# Antibody Fv substitutions against a Xenorhabdus antirestriction protein

Target, an antirestriction protein from Xenorhabdus: MPNNELIMLDSLALSVVFPDKTPLERLFLGFLLANTASTLCSDYQPEQWTSRQVSELLTYMVPTRAETYSVYLPVTQLTVTLSADAFGLAVTAIVSARIAVPDTQNEEQLS

Starting Fv, with heavy (HC) and light (LC) chains each numbered sequentially: VH: QVQLVQSGAEVKKPGASVKVSCKASGYTFTDYNMHWVRQAPGQGLEWMGYINPFNGRTSYHQNFKDRVTMTRDTSISTAYMELSRLRSDDTAVYYCARGLYFNFINSALAIWGQGTTVTVSS VL: DIVMSQSPSSLSASVGDRVTITCKSSQSVLHPQFGKSFLAWYQQKPGKSPKLLIYWADKLQSGVPDRFSGSGSGTDFTLTISSLQPEDFATYYCQQSLSPPTFGQGTKLEIK

Backbone model:
């Protein structure tokens, strides 16, 4: 069943990208990352992710299964080919934006 | 304010189909699964399925799989549930309901539409 | 499907009473990775849509009064109203939210 799927995200990589989150919050973020990746990439399968740090201010998750991913962009309604790096950055940015915007009704984060 | 507004009451004959609409406002429509739940008169709640409005993927309960179709139109932030080959025991209030977290596995339902009464009578 | 059984089916109580309603699942609703029970409680008043009160068995939904609380794990769950108010007259449903969602049959709470 989709709701019982296990997540294959590296907990160490999550701790590097989200260092101020608790272990439970990082598990929630791992689910959000996997769901976001699956929503954007229709043939996405559970896989290992790693972290990449470009600067002290920019660290993000990067998937490891393939060099490129076929990604649906809803604004343009086009499917494009992204590198693993670009896809990982996009997924991390979407999730980070979601957890940064409080919503009293729906976008709750574990705190 | 987050709101789900459903289409009006329907009266149908057995064998017909009904299509109920659910218009979302106050949040990003494509970020959350939309569920459908029905309640027969004097009865409890029965989950029918959901749609992911971002990509249109659906998951239906086995009891409705052969008769239900869930769709959406992202341009107007509206979800639809169509139930075919109606029977008298399909008489119920039909609710759309949005999940608690965006694209998350927990099927707890935080936001509900007002309900649409569908009456199936000979 | 996971069967959800509530008790009692109906209950009468006075304003100010402490009320408990129980819910049992036919199998564990604990998510193996989260370590949380995917169990929700809803309140429904006549002619109205349900309102989410509790999720993850014990987490209070935003905007719900703190006289409502949930407890339990795995298969056995309790909704408690610590001091019943006149507006708490309703039917209460538990729901497992693991997959596919299923609801208890409901508990009707009547005010004496």
């Amino acid at each position: 069943m989709p709701n019982n799927e296990l997540i294959m995200l590296d907990s160490l990589a999550l701790s590097v990208v989200f260092p101020d989150k608790t272990p439970l919050e990082r598990l929630f973020l791992g689910f959000l990352l996997a769901n976001t990746a699956s929503t954007l990439c229709s043939d996405y399968q559970p896989e290992q992710w790693t972290s990449r740090q470009v600067s002290e201010l920019l660290t993000y998750m990067v998937p490891t299964r393939a060099e490129t991913y076929s990604v649906y962009l809803p604004v343009t309604q086009l499917t494009v080919t992204l590198s693993a790096d670009a896809f990982g950055l996009a997924v991390t940015a979407i999730v980070s934006a979601r957890i940064a915007v409080p919503d009293t009704q729906n976008e709750e984060q574990l705190s | 304010q987050v709101q789900l507004v459903q289409s009006g009451a329907e009266v149908k004959k057995p064998g017909a189909s009904v299509k109920v609409s659910c218009k979302a406002s106050g949040y990003t429509f494509t970020d959350y699964n939309m569920h459908w739940v029905r309640q027969a008169p004097g009865q409890g709640l029965e989950w029918m399925g959901y749609i992911n409005p971002f990509n249109g993927r659906t998951s239906y309960h086995q009891n409705f799989k052969d008769r239900v179709t869930m769709t959406r139109d992202t341009s107007i932030s509206t979800a639809y549930m169509e139930l075919s080959r109606l029977r008298s025991d399909d008489t119920a209030v039909y609710y759309c309901a949005r999940g608690l977290y965006f694209n998350f596995i927990n099927s707890a339902l935080a936001i509900w539409g007002q309900g649409t009464t569908v009456t199936v009578s000979s | 499907d996971i069967v959800m059984s509530q008790s009692p089916s109906s209950l009468s109580a006075s304003v100010g009473d402490r009320v408990t309603i129980t819910c049992k699942s036919s199998q564990s609703v604990l998510h193996p990775q989260f370590g949380k029970s995917f169990l929700a409680w809803y309140q429904q008043k006549p002619g109205k849509s349900p309102k989410l009160l509790i999720y993850w068995a014990d987490k209070l939904q935003s905007g719900v009064p703190d006289r409502f609380s949930g407890s339990g794990s795995g298969t056995d769950f309790t909704l408690t109203i610590s001091s019943l108010q006149p507006e708490d007259f309703a039917t209460y449903y538990c729901q497992q939210s693991l997959s596919p969602p299923t609801f208890g049959q409901g508990t009707k709470l009547e005010i004496k």

All structures and binding effects described here were computed rather than measured.

## Trial 1: LC Phe34Leu

The LC Phe34Leu substitution sharply reduced predicted affinity relative to the starting design, which served as the reference. In CDR-L1, LC Phe34 had rested against Leu27, Phe28 and Phe31, a hydrophobic patch on a helical part of the target. With leucine, the complex could not be modelled reliably. Leucine is also hydrophobic, but its smaller surface may have been insufficient in this background.

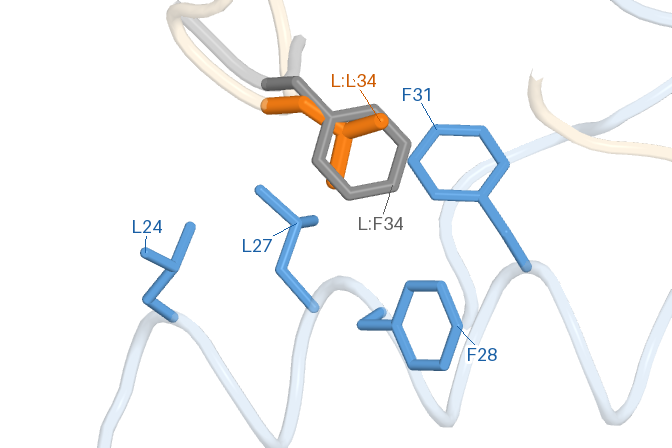
LC Phe34Leu, with the old side chain in gray, the new one in orange, and target Leu24, Leu27, Phe28 and Phe31 in blue. Each close-up shows one of several predicted models, with close polar atoms joined by dashes; some don't hold up in repeat predictions, and the text doesn't count them.

## Trial 2: HC Phe102Thr

The HC Phe102Thr variant was predicted to be a far worse binder than the reference. This CDR-H3 phenylalanine had packed against target Leu32 and Arg98, whereas the threonine variant found no convincing binding position. A short, polar side chain probably could not replace a ring that reached both residues.

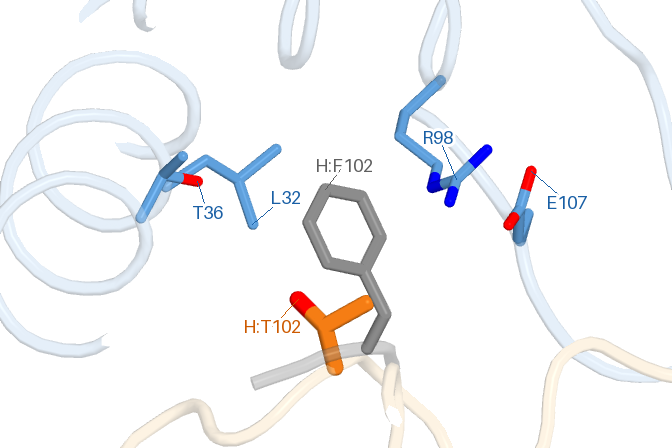
HC Phe102Thr, overlaid on the reference pose, with target Leu32, Thr36, Arg98 and Glu107.

## Trial 3: LC Phe34His

When LC Phe34His was made, predicted binding went down steeply. The packing against target Leu27, Phe28 and Phe31 gave way to an uncertain complex. Histidine keeps a flat ring, but its polar nitrogens were likely a poor match for these oily neighbours.

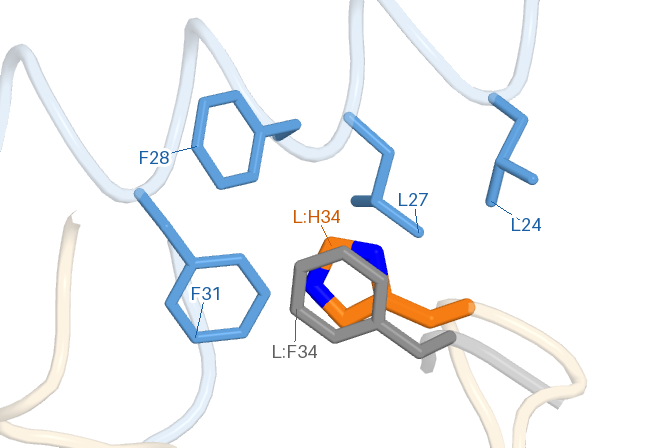
LC Phe34His, overlaid on the reference pose, with target Leu24, Leu27, Phe28 and Phe31.

## Trial 4: LC Phe34Arg

The LC Phe34Arg substitution greatly reduced predicted affinity. No dependable pose emerged, so arginine's contacts were unknown. Burying a charge where phenylalanine had met target Leu27, Phe28 and Phe31 would plausibly be costly. The starting design remained the reference.

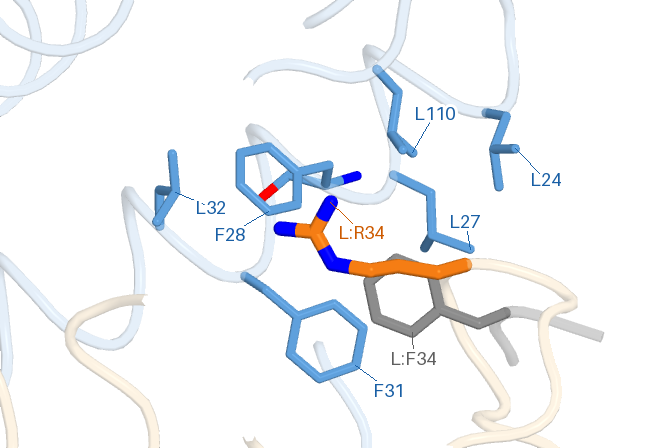
LC Phe34Arg, overlaid on the reference pose, with target Leu24, Leu27, Phe28, Phe31, Leu32 and Leu110.

## Trial 5: HC Tyr101Phe

The HC Tyr101Phe variant was a better predicted binder than the reference and replaced it. In CDR-H3, tyrosine had touched target Phe28 and Glu108, while phenylalanine kept only Phe28. The pose also shifted: HC Asp31 gained packing against target Arg98, HC Asn103 settled against target Asn35 and hydrogen-bonded to its backbone, and LC Trp56 lost target Leu110.

Removing the hydroxyl may have suited the hydrophobic surface, although the benefit could also have come from the wider rearrangement.

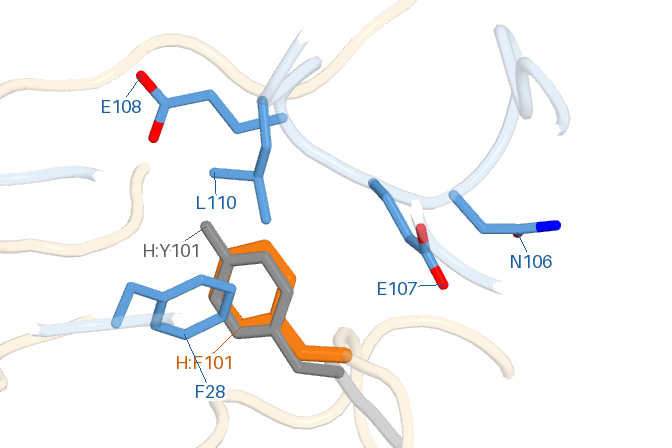
HC Tyr101Phe with target Phe28, Asn106, Glu107, Glu108 and Leu110.

## Trial 6: LC Phe34Leu

When LC Phe34Leu was made alongside HC Phe101, predicted binding went up, and the substitution was carried forward. In this reference, LC Phe34 had contacted target Leu24, Leu27, Phe28 and Phe31. Leucine retained all but Leu24, so the contacts alone did not explain the gain.

The same substitution had fared very badly in trial 1, and the backgrounds differed only at HC position 101. The pose adopted with HC Phe101 perhaps let a smaller hydrophobic side chain fit more comfortably.

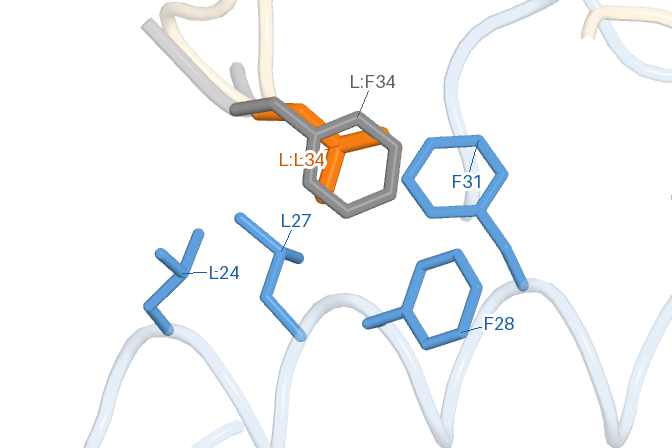
LC Phe34Leu with target Leu24, Leu27, Phe28 and Phe31.

## Trial 7: LC Ser62Phe

The LC Ser62Phe substitution was roughly neutral for predicted affinity and was not kept. The CDR-L2 serine had made no consistent target contact, and phenylalanine only grazed target Asn106, although the pose moved. The position seemed too peripheral for a large ring to bury much surface.

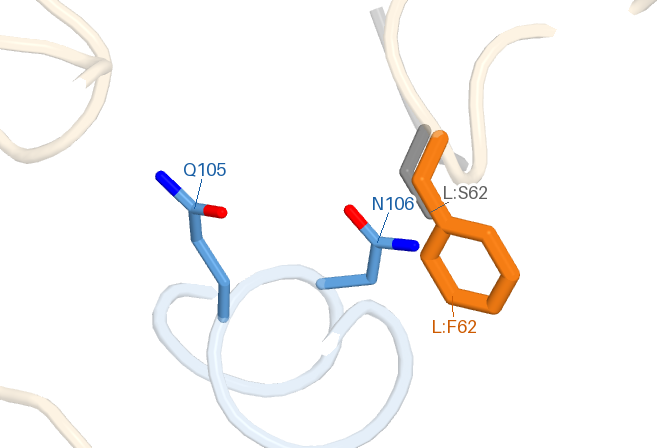
LC Ser62Phe with target Gln105 and Asn106.

## Trial 8: HC Arg57Thr

The HC Arg57Thr variant was computed to be a much worse binder than the reference. From CDR-H2, arginine had hydrogen-bonded to the backbone of target Ser38 and leaned on Ser42. The threonine variant could not be placed with confidence, possibly because its side chain was too short to supply those interactions.

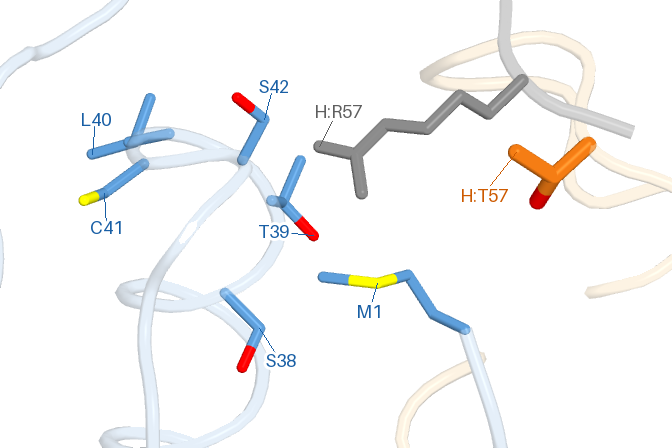
HC Arg57Thr with target Met1, Ser38, Thr39, Leu40, Cys41 and Ser42.

## Trial 9: LC Gln33Trp

With LC Gln33Trp, predicted binding fell sharply. This CDR-L1 glutamine had lain against target Leu6 and Phe31 while hydrogen-bonding to the backbone of Ile7. Tryptophan left the binding arrangement unresolved. Its rigid bulk may have crowded a site that suited a slender, flexible amide.

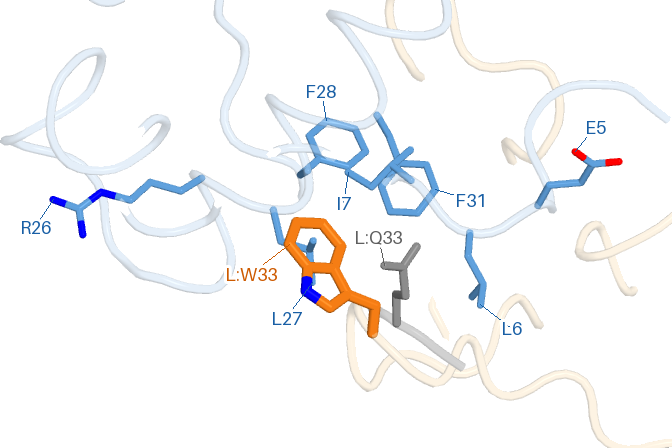
LC Gln33Trp, overlaid on the reference pose, with target residues including Leu6, Ile7, Leu27 and Phe31.

## Trial 10: HC Tyr32Ile

The HC Tyr32Ile substitution strongly reduced predicted affinity, leaving the reference unchanged. This CDR-H1 tyrosine had hydrogen-bonded to target Asn106 and Glu107 in the starting design, but had no persistent target contact in the reference. Even so, the isoleucine variant gave no reliable complex, a result the contacts did not explain.

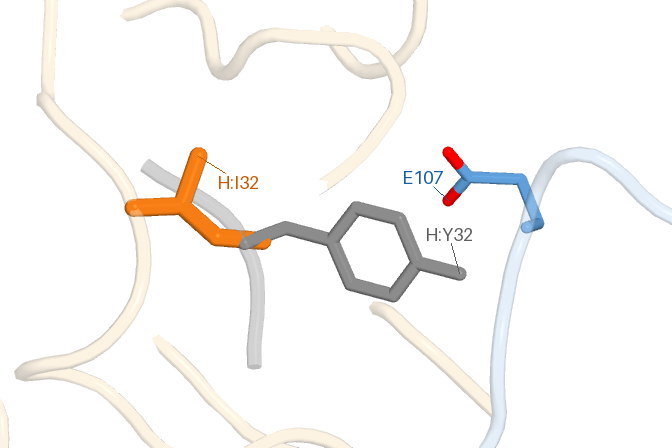
HC Tyr32Ile with target Glu107.

## Trial 11: HC Ile105Pro

The HC Ile105Pro variant was predicted to bind better and became the reference. Isoleucine had touched target Met1, whereas proline sat against Pro2 in the same N-terminal loop. Nearby, HC Asn103 gained a hydrogen bond to target Thr36. Because proline restricts the backbone, it may have steadied CDR-H3 while offering a compact packing surface.

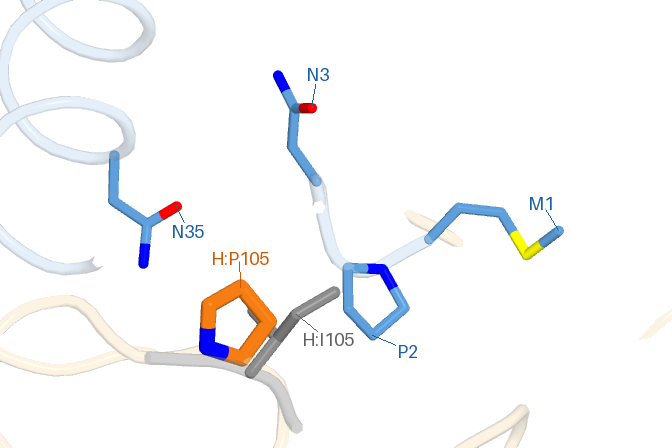
HC Ile105Pro with target Met1, Pro2, Asn3 and Asn35.

## Trial 12: HC Phe54Leu

When HC Phe54Leu was introduced, predicted binding rose, and the substitution was kept. The CDR-H2 phenylalanine had contacted target Thr39, Leu40, Tyr72 and Pro74. Leucine preserved these apart from Leu40, and HC Asn103 lost its hydrogen bond to target Thr36. These losses did not account for the improvement, though a branched side chain may have fitted this surface more easily than a flat ring.

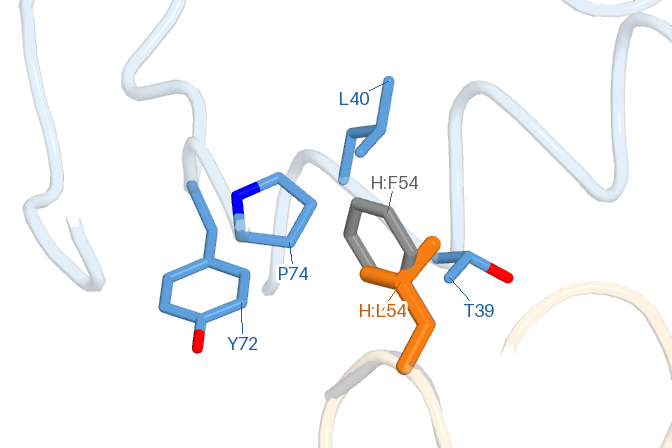
HC Phe54Leu with target Thr39, Leu40, Tyr72 and Pro74.

## Trial 13: HC Tyr32Ser

The HC Tyr32Ser substitution caused a large drop in predicted affinity. Tyrosine had only brushed target Gln109, and serine made no lasting contact. Since hydrophobic isoleucine and polar serine both fared so poorly, the tyrosine may have mattered for supporting the antibody's own loops.

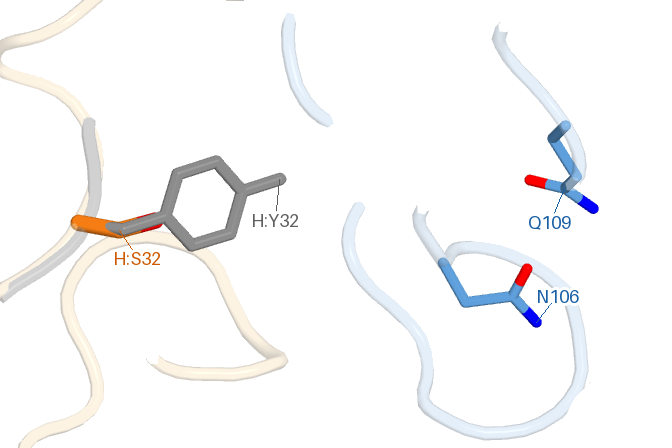
HC Tyr32Ser with target Asn106 and Gln109.

## Trial 14: HC Arg57Gly

The HC Arg57Gly variant was a worse predicted binder than the reference and was set aside. Glycine lost arginine's hydrogen bond to the target Ser38 backbone and its contact with Ser42, while HC Leu54 parted from target Tyr72. Together with the threonine result, this suggested that arginine's reach helped hold CDR-H2 against the target.

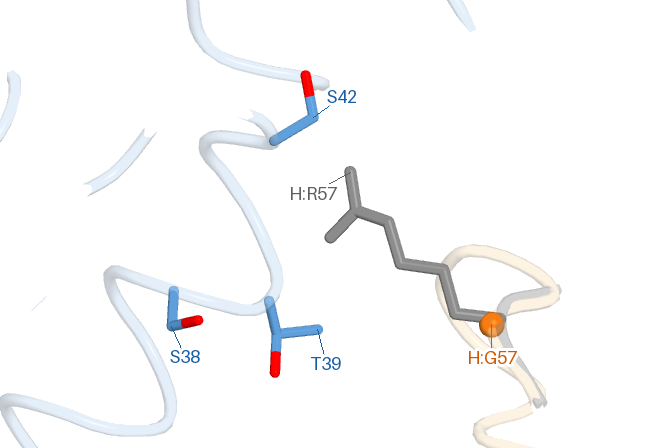
HC Arg57Gly with target Ser38, Thr39 and Ser42.

## HC Phe54Leu + HC Tyr101Phe + HC Ile105Pro + LC Phe34Leu

The best design of the series combined these four substitutions. It was predicted to bind far better than the starting Fv, and its interface was modelled with confidence.

Its sequence: VH: QVQLVQSGAEVKKPGASVKVSCKASGYTFTDYNMHWVRQAPGQGLEWMGYINPLNGRTSYHQNFKDRVTMTRDTSISTAYMELSRLRSDDTAVYYCARGLFFNFPNSALAIWGQGTTVTVSS VL: DIVMSQSPSSLSASVGDRVTITCKSSQSVLHPQLGKSFLAWYQQKPGKSPKLLIYWADKLQSGVPDRFSGSGSGTDFTLTISSLQPEDFATYYCQQSLSPPTFGQGTKLEIK

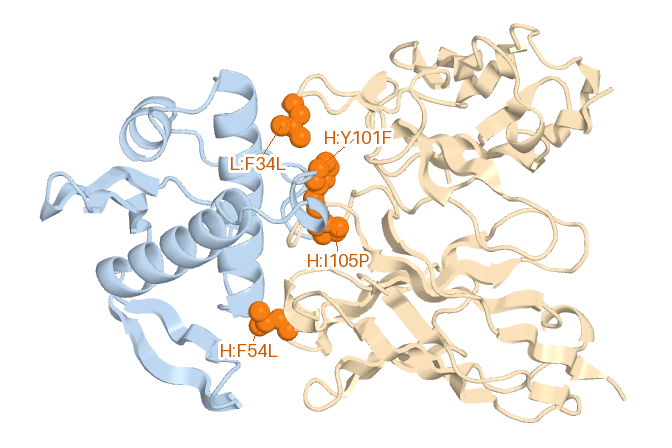
The whole final complex, with the target in pale blue, the binder in pale orange, and side chains that differ from the start as orange spheres.

## What this target wants from a binder

The predictions favored hydrophobic side chains over the target's helices. HC Phe101, HC Phe104 and LC Leu34 together covered target Leu27, Phe28, Phe31 and Leu32, helped by LC His31, LC Gln33 and LC Trp56, while HC Phe102 met target Ile94, Val95 and Arg98. Compact nonpolar residues suited the flanks, with HC Leu54 against target Thr39, Tyr72 and Pro74, and HC Pro105 against target Pro2. At LC position 34, leucine was preferred to phenylalanine only once HC Phe101 was present.

Polar contacts completed the modelled interface. HC Asp31 formed a salt bridge with target Arg98, HC Arg57 reached the target Ser38 backbone, and HC Asn52, Asn55 and Asn103 hydrogen-bonded to target Thr39, the last also engaging target Asn35. Of these binder residues, only HC Arg57 was tested by substitution.

The predictions argued against polar or charged residues at LC position 34 and threonine at HC position 102, at least in the starting background. They also disfavored a bulky ring at LC position 33, short side chains at HC position 57, and replacing HC Tyr32, even when it hardly touched the target.